The target was the bacterial large ribosomal subunit protein bL21.

Target sequence: MEFAVIKTGGKQYKVSVGDSVNIEKMRGEFKEGDKITFDKVLLVDNGKDTTTIGTPYIDGAKVEAVLEKIGRAKKVIVIKYKQKSRYFKKNGHRQPFFKVKIAAIV

Starting binder: DEEDDEEEAERFFDRLTEIFIRFVDKFEKKLEEADPSKREEIEREYYNGQKNIKEMLRDAREEVREARRRRRREEEEEND

Predicted starting complex, target first:
Amino acid sequence: MEFAVIKTGGKQYKVSVGDSVNIEKMRGEFKEGDKITFDKVLLVDNGKDTTTIGTPYIDGAKVEAVLEKIGRAKKVIVIKYKQKSRYFKKNGHRQPFFKVKIAAIV
Amino acid sequence: DEEDDEEEAERFFDRLTEIFIRFVDKFEKKLEEADPSKREEIEREYYNGQKNIKEMLRDAREEVREARRRRRREEEEEND
């Protein structure tokens, strides 16, 4: 099966066409349904006998996706009764994420 | 079609290992065939590509570990 490895937000993601992938939120103004093009492609494997590896990125390679959801991870209430002073601070900081649907590996 | 996450992660890690081996072979052949004046450039390409694959291997290995942890948590929930 064809796949690529992309780098965005300092993290790497293995993607194939048709995947829905949660990635770190990108800077800028985005709306659900927006098209996103990832141009930092580290590796493309065609699912057969050809693998291209970037040094550091593959020139001309792109991964196209559609932004499905802008969200935050569920509020994590860490139960810290082993460390009572911190567990009585229920500070819910939800990390933002983008859920993207992979449309093409170019 | 309903391959579990652990098996998928292990297969991807194995695939990356194969790719790394082929990358090293390709680099050494390229270095043998190149003009001496291009040696430094070729070595830089190898270093950058090796760095990329090593990071991918590290992330893939961590994904295998995470998948194993998820499987154990699911087994604990089923036994409750």
């Amino acid at each position: 099966m064809e796949f690529a490895v992309i780098k965005t937000g300092g993290k790497q993601y293995k993607v194939s066409v048709g995947d829905s992938v949660n990635i770190e939120k990108m800077r800028g103004e985005f709306k659900e349904g927006d098209k996103i093009t990832f141009d930092k492609v580290l590796l493309v494997d065609n699912g057969k006998d050809t693998t291209t590896i970037g040094t550091p990125y593959i020139d001309g390679a792109k991964v196209e996706a559609v932004l499905e959801k802008i969200g935050r991870a569920k509020k994590v209430i860490v139960i810290k009764y082993k460390q009572k002073s911190r567990y009585f601070k229920k500070n819910g900081h939800r990390q933002p994420f983008f859920k993207v649907k992979i449309a093409a590996i170019v | 079609d309903e391959e579990d996450d652990e098996e998928e992660a292990e297969r991807f890690f194995d695939r990356l290992t194969e790719i790394f081996i082929r990358f090293v072979d390709k680099f050494e052949k390229k270095l043998e065939e190149a003009d001496p004046s291009k040696r430094e450039e070729i070595e830089r390409e190898y270093y950058n590509g090796q760095k990329n694959i090593k990071e991918m291997l590290r992330d893939a290995r961590e994904e295998v570990r995470e998948a194993r942890r998820r499987r154990r948590r699911e087994e604990e929930e089923e036994n409750d």

The structures and binding effects described here were all calculated; none was measured in the laboratory.

The first candidate carried two substitutions in helix 1 of the binder, Phe12Met and Ile19Tyr. Per the run, the pair appeared to compromise predicted binding, and the starting design remained the incumbent. In that design, Phe12 lay against target residues Phe3 and Lys14, while Ile19 covered Leu43, Thr51 and Ile53 of the target. Neither replacement was placed with confidence. Tyrosine is larger and more polar than isoleucine, which may have suited this largely greasy patch poorly, but the pair cannot be separated.

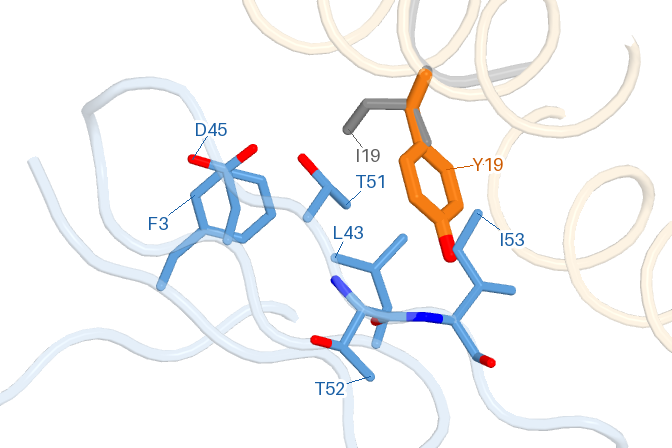
Close-up of Ile19Tyr laid onto the earlier design's pose, with the old side chain in gray, the new one in orange and target residues, including Leu43, Thr51 and Ile53, in blue. Each close-up shows one of several predicted models, with close polar atoms joined by dashes; the text follows the consensus of the predictions, so the two can differ.

The next candidate combined Phe12Ile with Arg15Lys, again in helix 1. Together they appeared to impair predicted binding to the target severely, so neither was kept. Before the change, Arg15 touched the target's Phe3 and formed a salt bridge with its Asp45, beside the contacts of Phe12 with Phe3 and Lys14. The model found no reliable position for either new side chain. Lysine keeps the positive charge, so charge alone does not account for the loss; the missing aromatic ring at position 12 may have contributed.

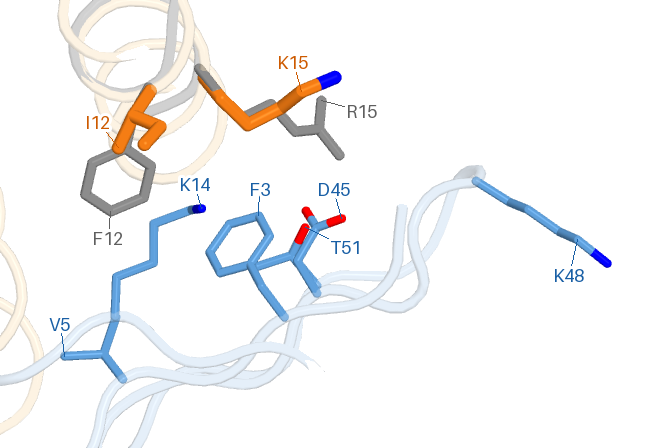
Close-up of Arg15Lys and Phe12Ile laid onto the earlier design's pose, with target residues including Phe3, Lys14 and Asp45.

Phe12Leu was then paired with Glu45Lys, the latter in helix 2. Probably, these substitutions left the binder holding the target much less tightly, and the incumbent stood. Phe12 had its usual partners, Phe3 and Lys14 of the target, and the binder's Glu45 rested against the target's Thr55. Both contacts became uncertain in the new model. Leucine is greasy but lacks the aromatic ring, and Glu45Lys reversed a charge; either could have mattered.

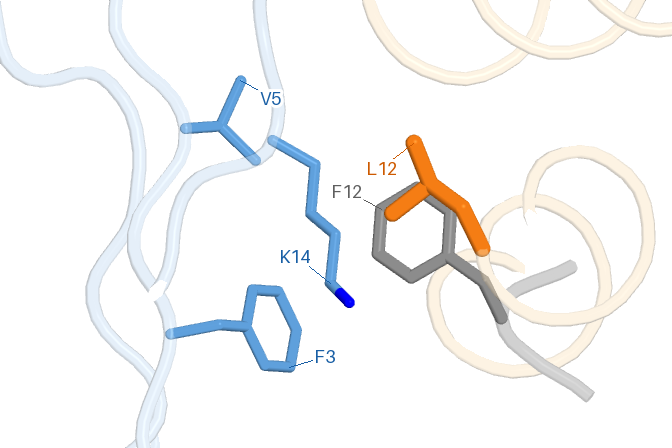
Close-up of Phe12Leu, with target residues Phe3, Val5 and Lys14.

Another candidate carried Ile19His in helix 1 and Met56Arg in helix 2. On this prediction, the two together would make binding weaker, and both were dropped. Ile19 had covered Leu43, Thr51 and Ile53 of the target, and Met56 had sat on Val5, Leu42 and Leu43. Neither histidine nor arginine could be positioned dependably. Both are more polar than the residues they replaced, a likely handicap against a surface rich in aliphatic side chains.

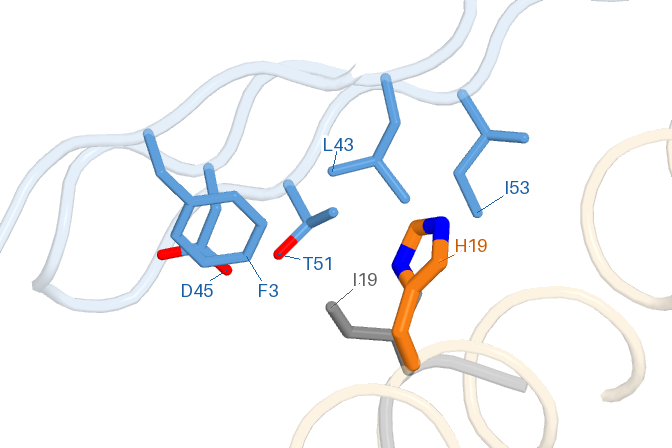
Close-up of Ile19His laid onto the earlier design's pose, with target residues including Leu43, Thr51 and Ile53.

Two helix 2 substitutions followed, Ile53Leu and Met56Ile. Per the run, the pair appeared to boost predicted binding, and both were carried forward in a new incumbent. Leu53 kept the contact of the binder's old Ile53 with the target's own Ile53, and Ile56 kept all three partners of Met56: Val5, Leu42 and Leu43. Elsewhere, Ile19 lost its contact with Leu43. The listed contacts therefore do not explain the gain, although both changes preserved the greasy character of the surface.

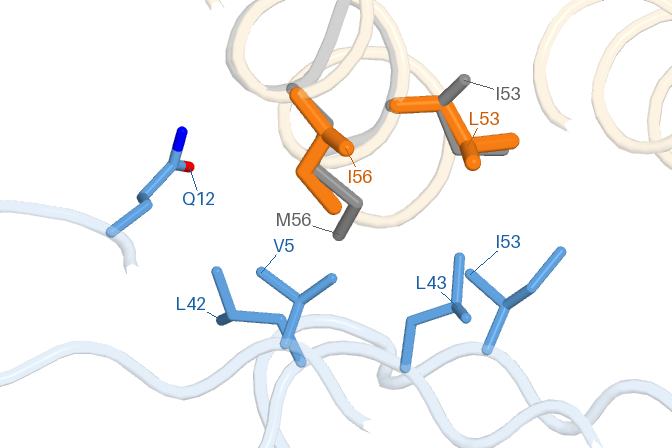
Close-up of Met56Ile and Ile53Leu, with target residues including Val5, Leu42, Leu43 and Ile53.

Lys51Arg, also in helix 2, was tried alone. It appeared to have no real effect on predicted binding to the target, and the incumbent was retained without it. Neither the lysine nor the arginine made a lasting contact with the target. The exchange also kept the positive charge, so little change would be expected.

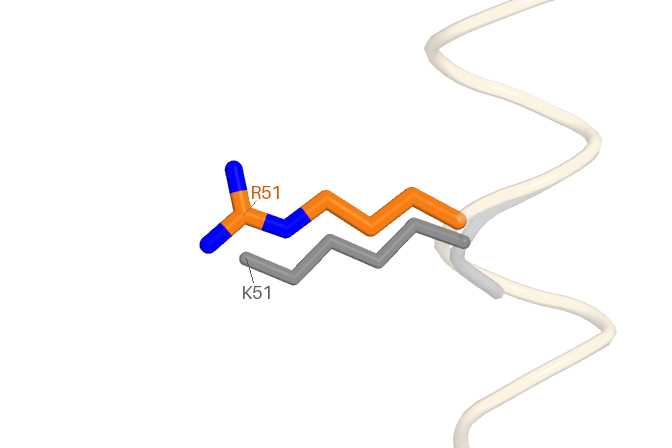
Close-up of Lys51Arg, where no target residue is close enough to be drawn.

The following candidate joined Arg15Glu in helix 1 to Glu45Asp in helix 2. Probably, this pair left the binder holding the target far less tightly, and it was rejected. In the incumbent, Arg15 formed a salt bridge with the target's Asp45 and a hydrogen bond to the backbone of Lys48, whereas Glu45 only grazed Thr55. Neither new side chain had a trustworthy placement. Glutamate would set a negative charge near Asp45 where a positive one had been, a plausible cause of much of the loss.

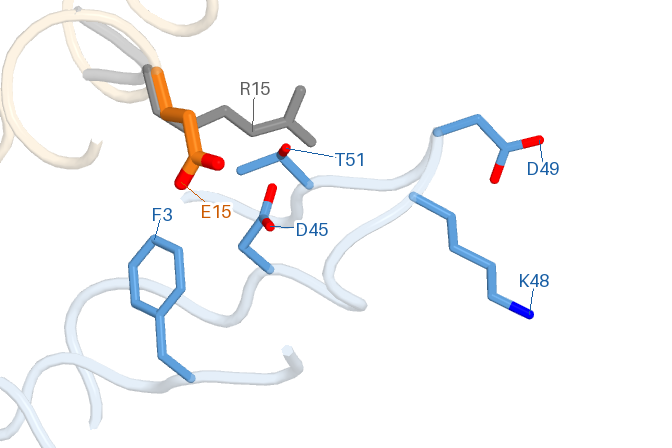
Close-up of Arg15Glu laid onto the earlier design's pose, with target residues including Phe3, Asp45 and Lys48.

Phe12Trp in helix 1 was next combined with Asn48Leu in helix 2. On this prediction, the combination would make binding weaker, and the incumbent was unchanged. Phe12 had touched Phe3 and Lys14 of the target, and Asn48 had rested on Thr55. The model could settle neither replacement. Tryptophan is aromatic but larger than phenylalanine, so size may have been a problem; the loss of a polar side chain beside Thr55 is another possibility.

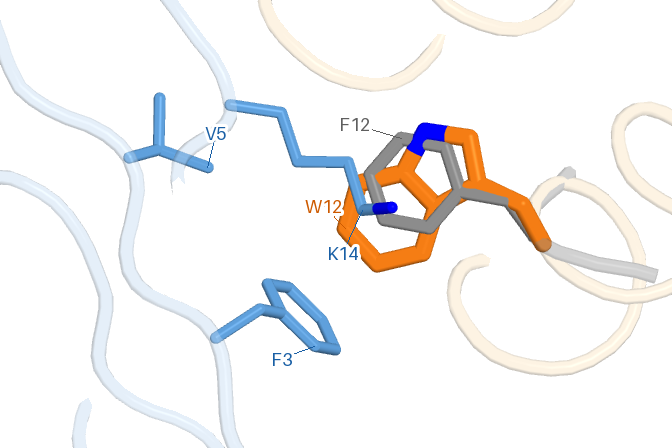
Close-up of Phe12Trp laid onto the earlier design's pose, with target residues Phe3, Val5 and Lys14.

Asn52Val, in helix 2, was a single substitution. Per the run, it appeared to boost predicted binding, and Val52 became part of the incumbent. The asparagine side chain had formed hydrogen bonds to the backbone of the target's Gly54 and Pro56. Valine gave these up and instead lay against Leu42, Ile53 and Pro56. The likely reason is that a greasy side chain suits these greasy neighbors, with enough benefit to outweigh the lost hydrogen bonds.

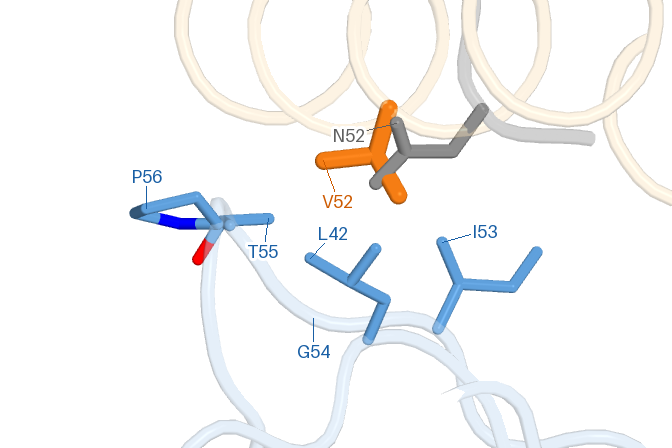
Close-up of Asn52Val, with target residues including Leu42, Ile53 and Pro56.

Glu33Ala was introduced alone in helix 1. It appeared to have next to no effect on predicted binding to the target, and glutamate stayed in the incumbent. Neither side chain had a steady contact with the target. Even the removal of a negative charge made little difference, presumably because this position lies away from the interface.

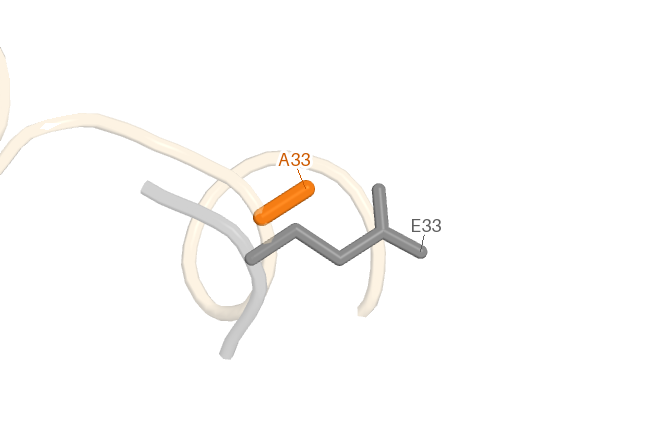
Close-up of Glu33Ala, where no target residue is close enough to be drawn.

Ile19Val in helix 1 was then paired with Asp59Glu in helix 2. Probably, the two left the binder holding the target less tightly, and neither was adopted. Ile19 had touched the target's Asp45 and Thr51, but the smaller valine reached only Thr51. Asp59 had made a hydrogen bond to Gln12, whereas Glu59 merely rested against that residue. Reduced contact at both positions is consistent with the result, without showing which counted for more.

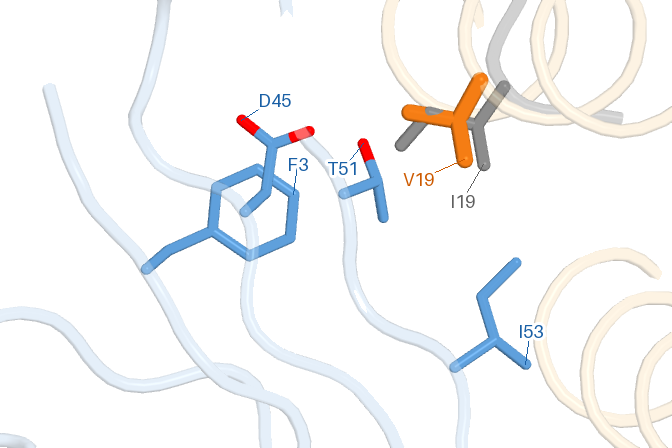
Close-up of Ile19Val, with target residues including Asp45 and Thr51.

The next candidate carried only Leu53Phe, in helix 2. On this prediction, the substitution would make binding much weaker, and Leu53 was retained. The leucine had lain against the target's Ile53; the phenylalanine kept that contact and added one with Leu43. The contact list thus fails to explain the loss. A bulkier aromatic ring may simply have fitted less well here, even though it is also greasy.

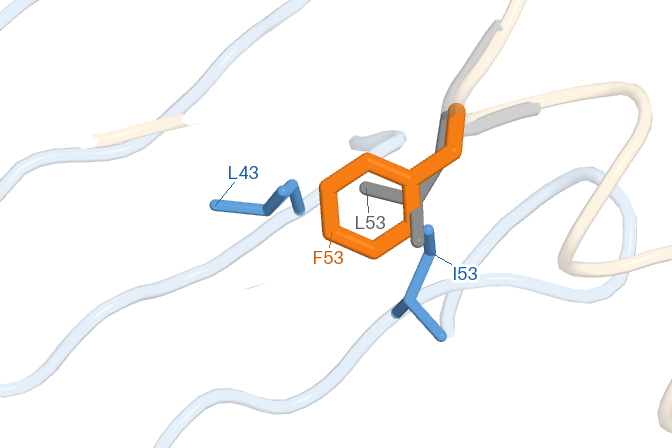
Close-up of Leu53Phe, with target residues Leu43 and Ile53.

Arg15Ala in helix 1 was combined with Ile56Val in helix 2. Per the run, this pair appeared to compromise predicted binding heavily, and the incumbent kept its arginine and isoleucine. Arg15 had touched Phe3 and formed a salt bridge with the target's Asp45; Ala15 had no steady contact at all. Val56 kept Val5 and Leu42 but lost Leu43, while Asp59 gained a contact with Gln12. Losing the charged partner of Asp45 probably hurt, though the smaller side chain at position 56 may have added to the damage.

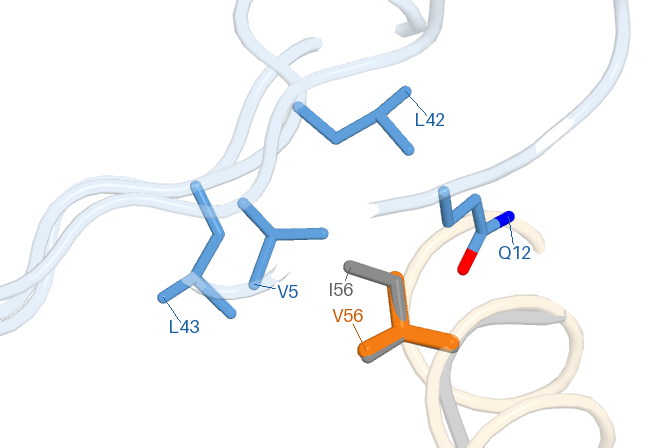
Close-up of Ile56Val, with target residues Val5, Gln12, Leu42 and Leu43.

Phe12Leu returned in another candidate, this time with Glu55Arg in helix 2. Together they appeared to impair predicted binding to the target, so both were discarded. Leu12 still touched Phe3 and Lys14. Glu55, however, had formed a salt bridge with the target's Lys7, and Arg55 placed a like charge near that lysine while still resting on Gln12. Contacts from Arg15 to Phe3, Val52 to Ile53 and Ile56 to Leu42 also disappeared. Charge repulsion is a reasonable partial explanation, but the leucine cannot be cleared.

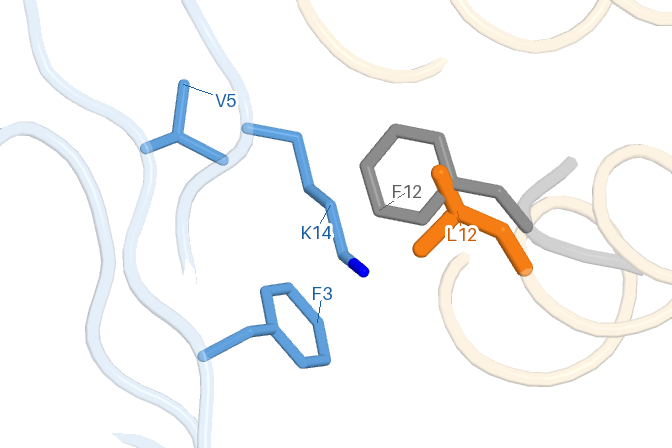
Close-up of Phe12Leu, with target residues Phe3, Val5 and Lys14.

Two neighboring positions in helix 2 were changed together in Gly49Ala and Val52Met. Probably, this left the binder holding the target far less tightly, and the incumbent stood. Gly49 had made only slight contact with Ile53, Gly54 and Thr55 of the target, while Val52 covered Leu42, Ile53 and Pro56. The new side chains could not be located with confidence. Methionine is longer than valine and may have fitted poorly, but the separate effects remain unknown.

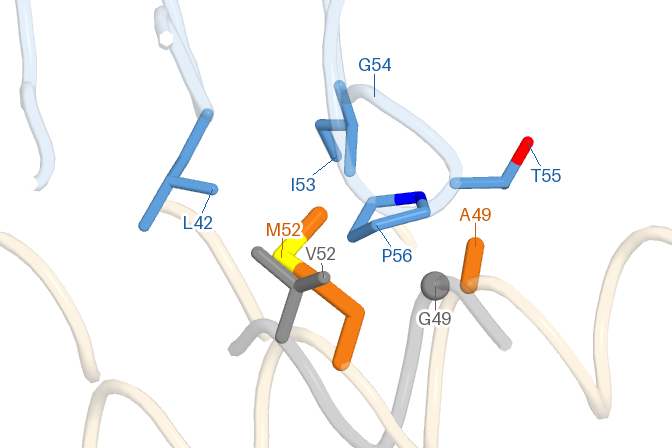
Close-up of Val52Met and Gly49Ala, with target residues including Leu42, Ile53, Gly54 and Pro56.

Glu76Phe was tested alone, toward the far end of helix 2. On this prediction, it would make binding essentially no different, and the glutamate was kept. Neither residue held a steady contact with the target. Even so drastic a change, from a charged side chain to a greasy aromatic one, apparently mattered little away from the interface.

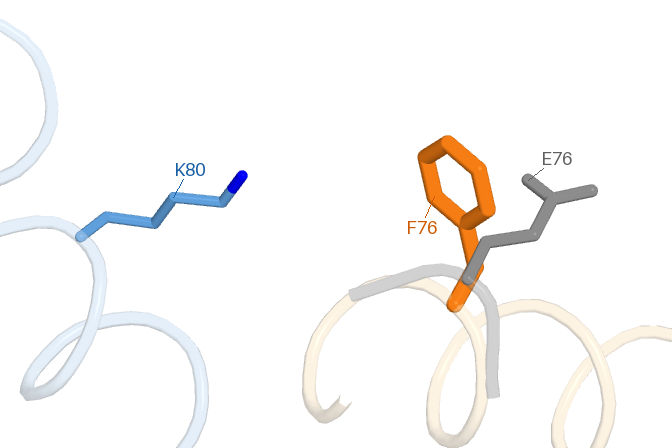
Close-up of Glu76Phe, with target residue Lys80.

Leu53Tyr then revisited helix 2 as a single substitution. Per the run, it appeared to compromise predicted binding, and leucine stayed in place. Leu53 had touched the target's Ile53, but Tyr53 made no steady contact. Elsewhere, Ile19 gained Leu43, Glu45 gained Thr55 and Glu55 gained a hydrogen bond to Gln12, while Arg15 lost Phe3, and Arg22 and Asp59 lost hydrogen bonds to Thr51 and Gln12. The polar hydroxyl of tyrosine may be unwelcome beside the target's isoleucine.

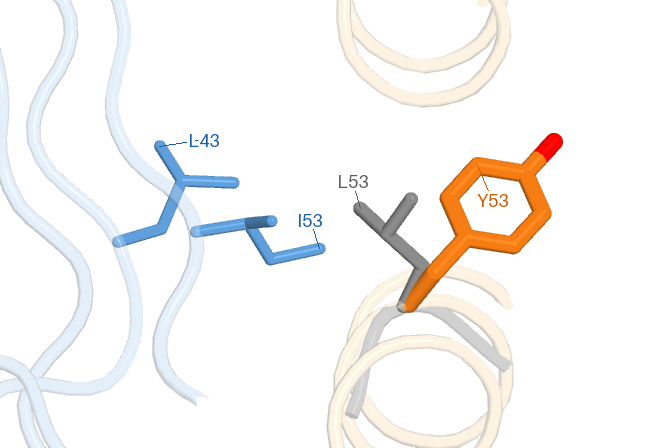
Close-up of Leu53Tyr, with target residues Leu43 and Ile53.

Another candidate combined Gly49Ser in helix 2 with Asp80Gln at the binder's C-terminus. The two appeared to improve predicted binding to the target, and both entered the incumbent. Where Gly49 had made only slight contact, Ser49 touched the target's Ile53 and formed a hydrogen bond to the backbone of Gly54. Leu53 lost its contact with Ile53. Position 80 had no steady contact before or after, so the serine is the likelier source of the gain, though the pair was not separated.

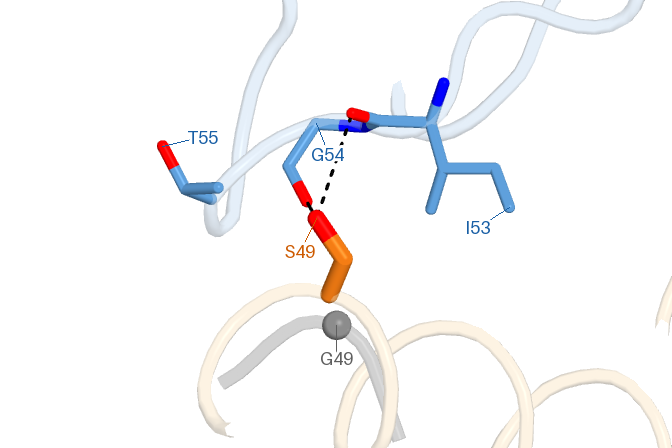
Close-up of Gly49Ser, with target residues Ile53, Gly54 and Thr55.

That candidate was the overall best, predicted to bind far better than the starting design. It carried Gly49Ser, Asn52Val, Ile53Leu, Met56Ile and Asp80Gln.

Final binder: DEEDDEEEAERFFDRLTEIFIRFVDKFEKKLEEADPSKREEIEREYYNSQKVLKEILRDAREEVREARRRRRREEEEENQ

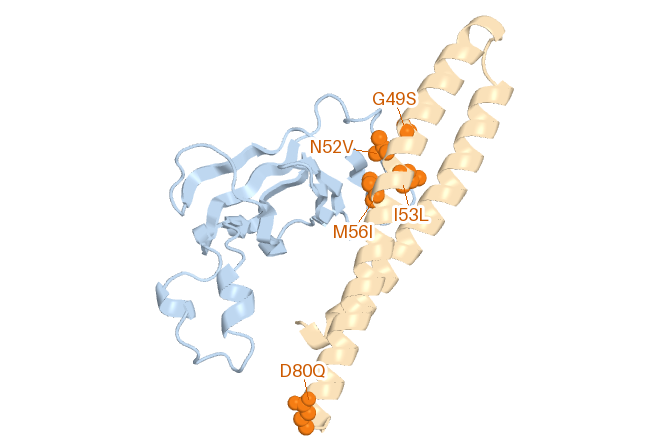
The whole final complex, with the target in pale blue, the binder in pale orange and the side chains that differ from the start shown as orange spheres.

Taken together, the predictions favor a binder that presents two helices to bL21, with greasy side chains at the center and well-placed charges around them. In helix 1, they favor phenylalanine at position 12, against the target's Phe3 and Lys14: methionine, isoleucine, leucine and tryptophan all appeared in weaker-ranked candidates, though always alongside another change. Position 15 seems to need arginine, facing Asp45, since lysine, glutamate and alanine each featured in large predicted losses, again in pairs. Isoleucine is the favored choice at position 19, where tyrosine, histidine and valine all accompanied weaker predicted binding, also in pairs.

In helix 2, the clearest lessons come from single substitutions: valine is preferred to asparagine at position 52, and leucine to phenylalanine or tyrosine at position 53. Isoleucine appears suitable at position 56, and serine at position 49, but both arrived in pairs. Glu55 and Asp59, near Lys7 and Gln12 of the target, are best left alone on present evidence, as are Glu45 and Asn48 near Thr55. What the predictions advise against is a positive charge near Lys7, a negative one near Asp45, and bulky or polar replacements at positions 19 and 53. Positions 33, 51 and 76, by contrast, seem to tolerate change but offer little prospect of improving the predicted binding.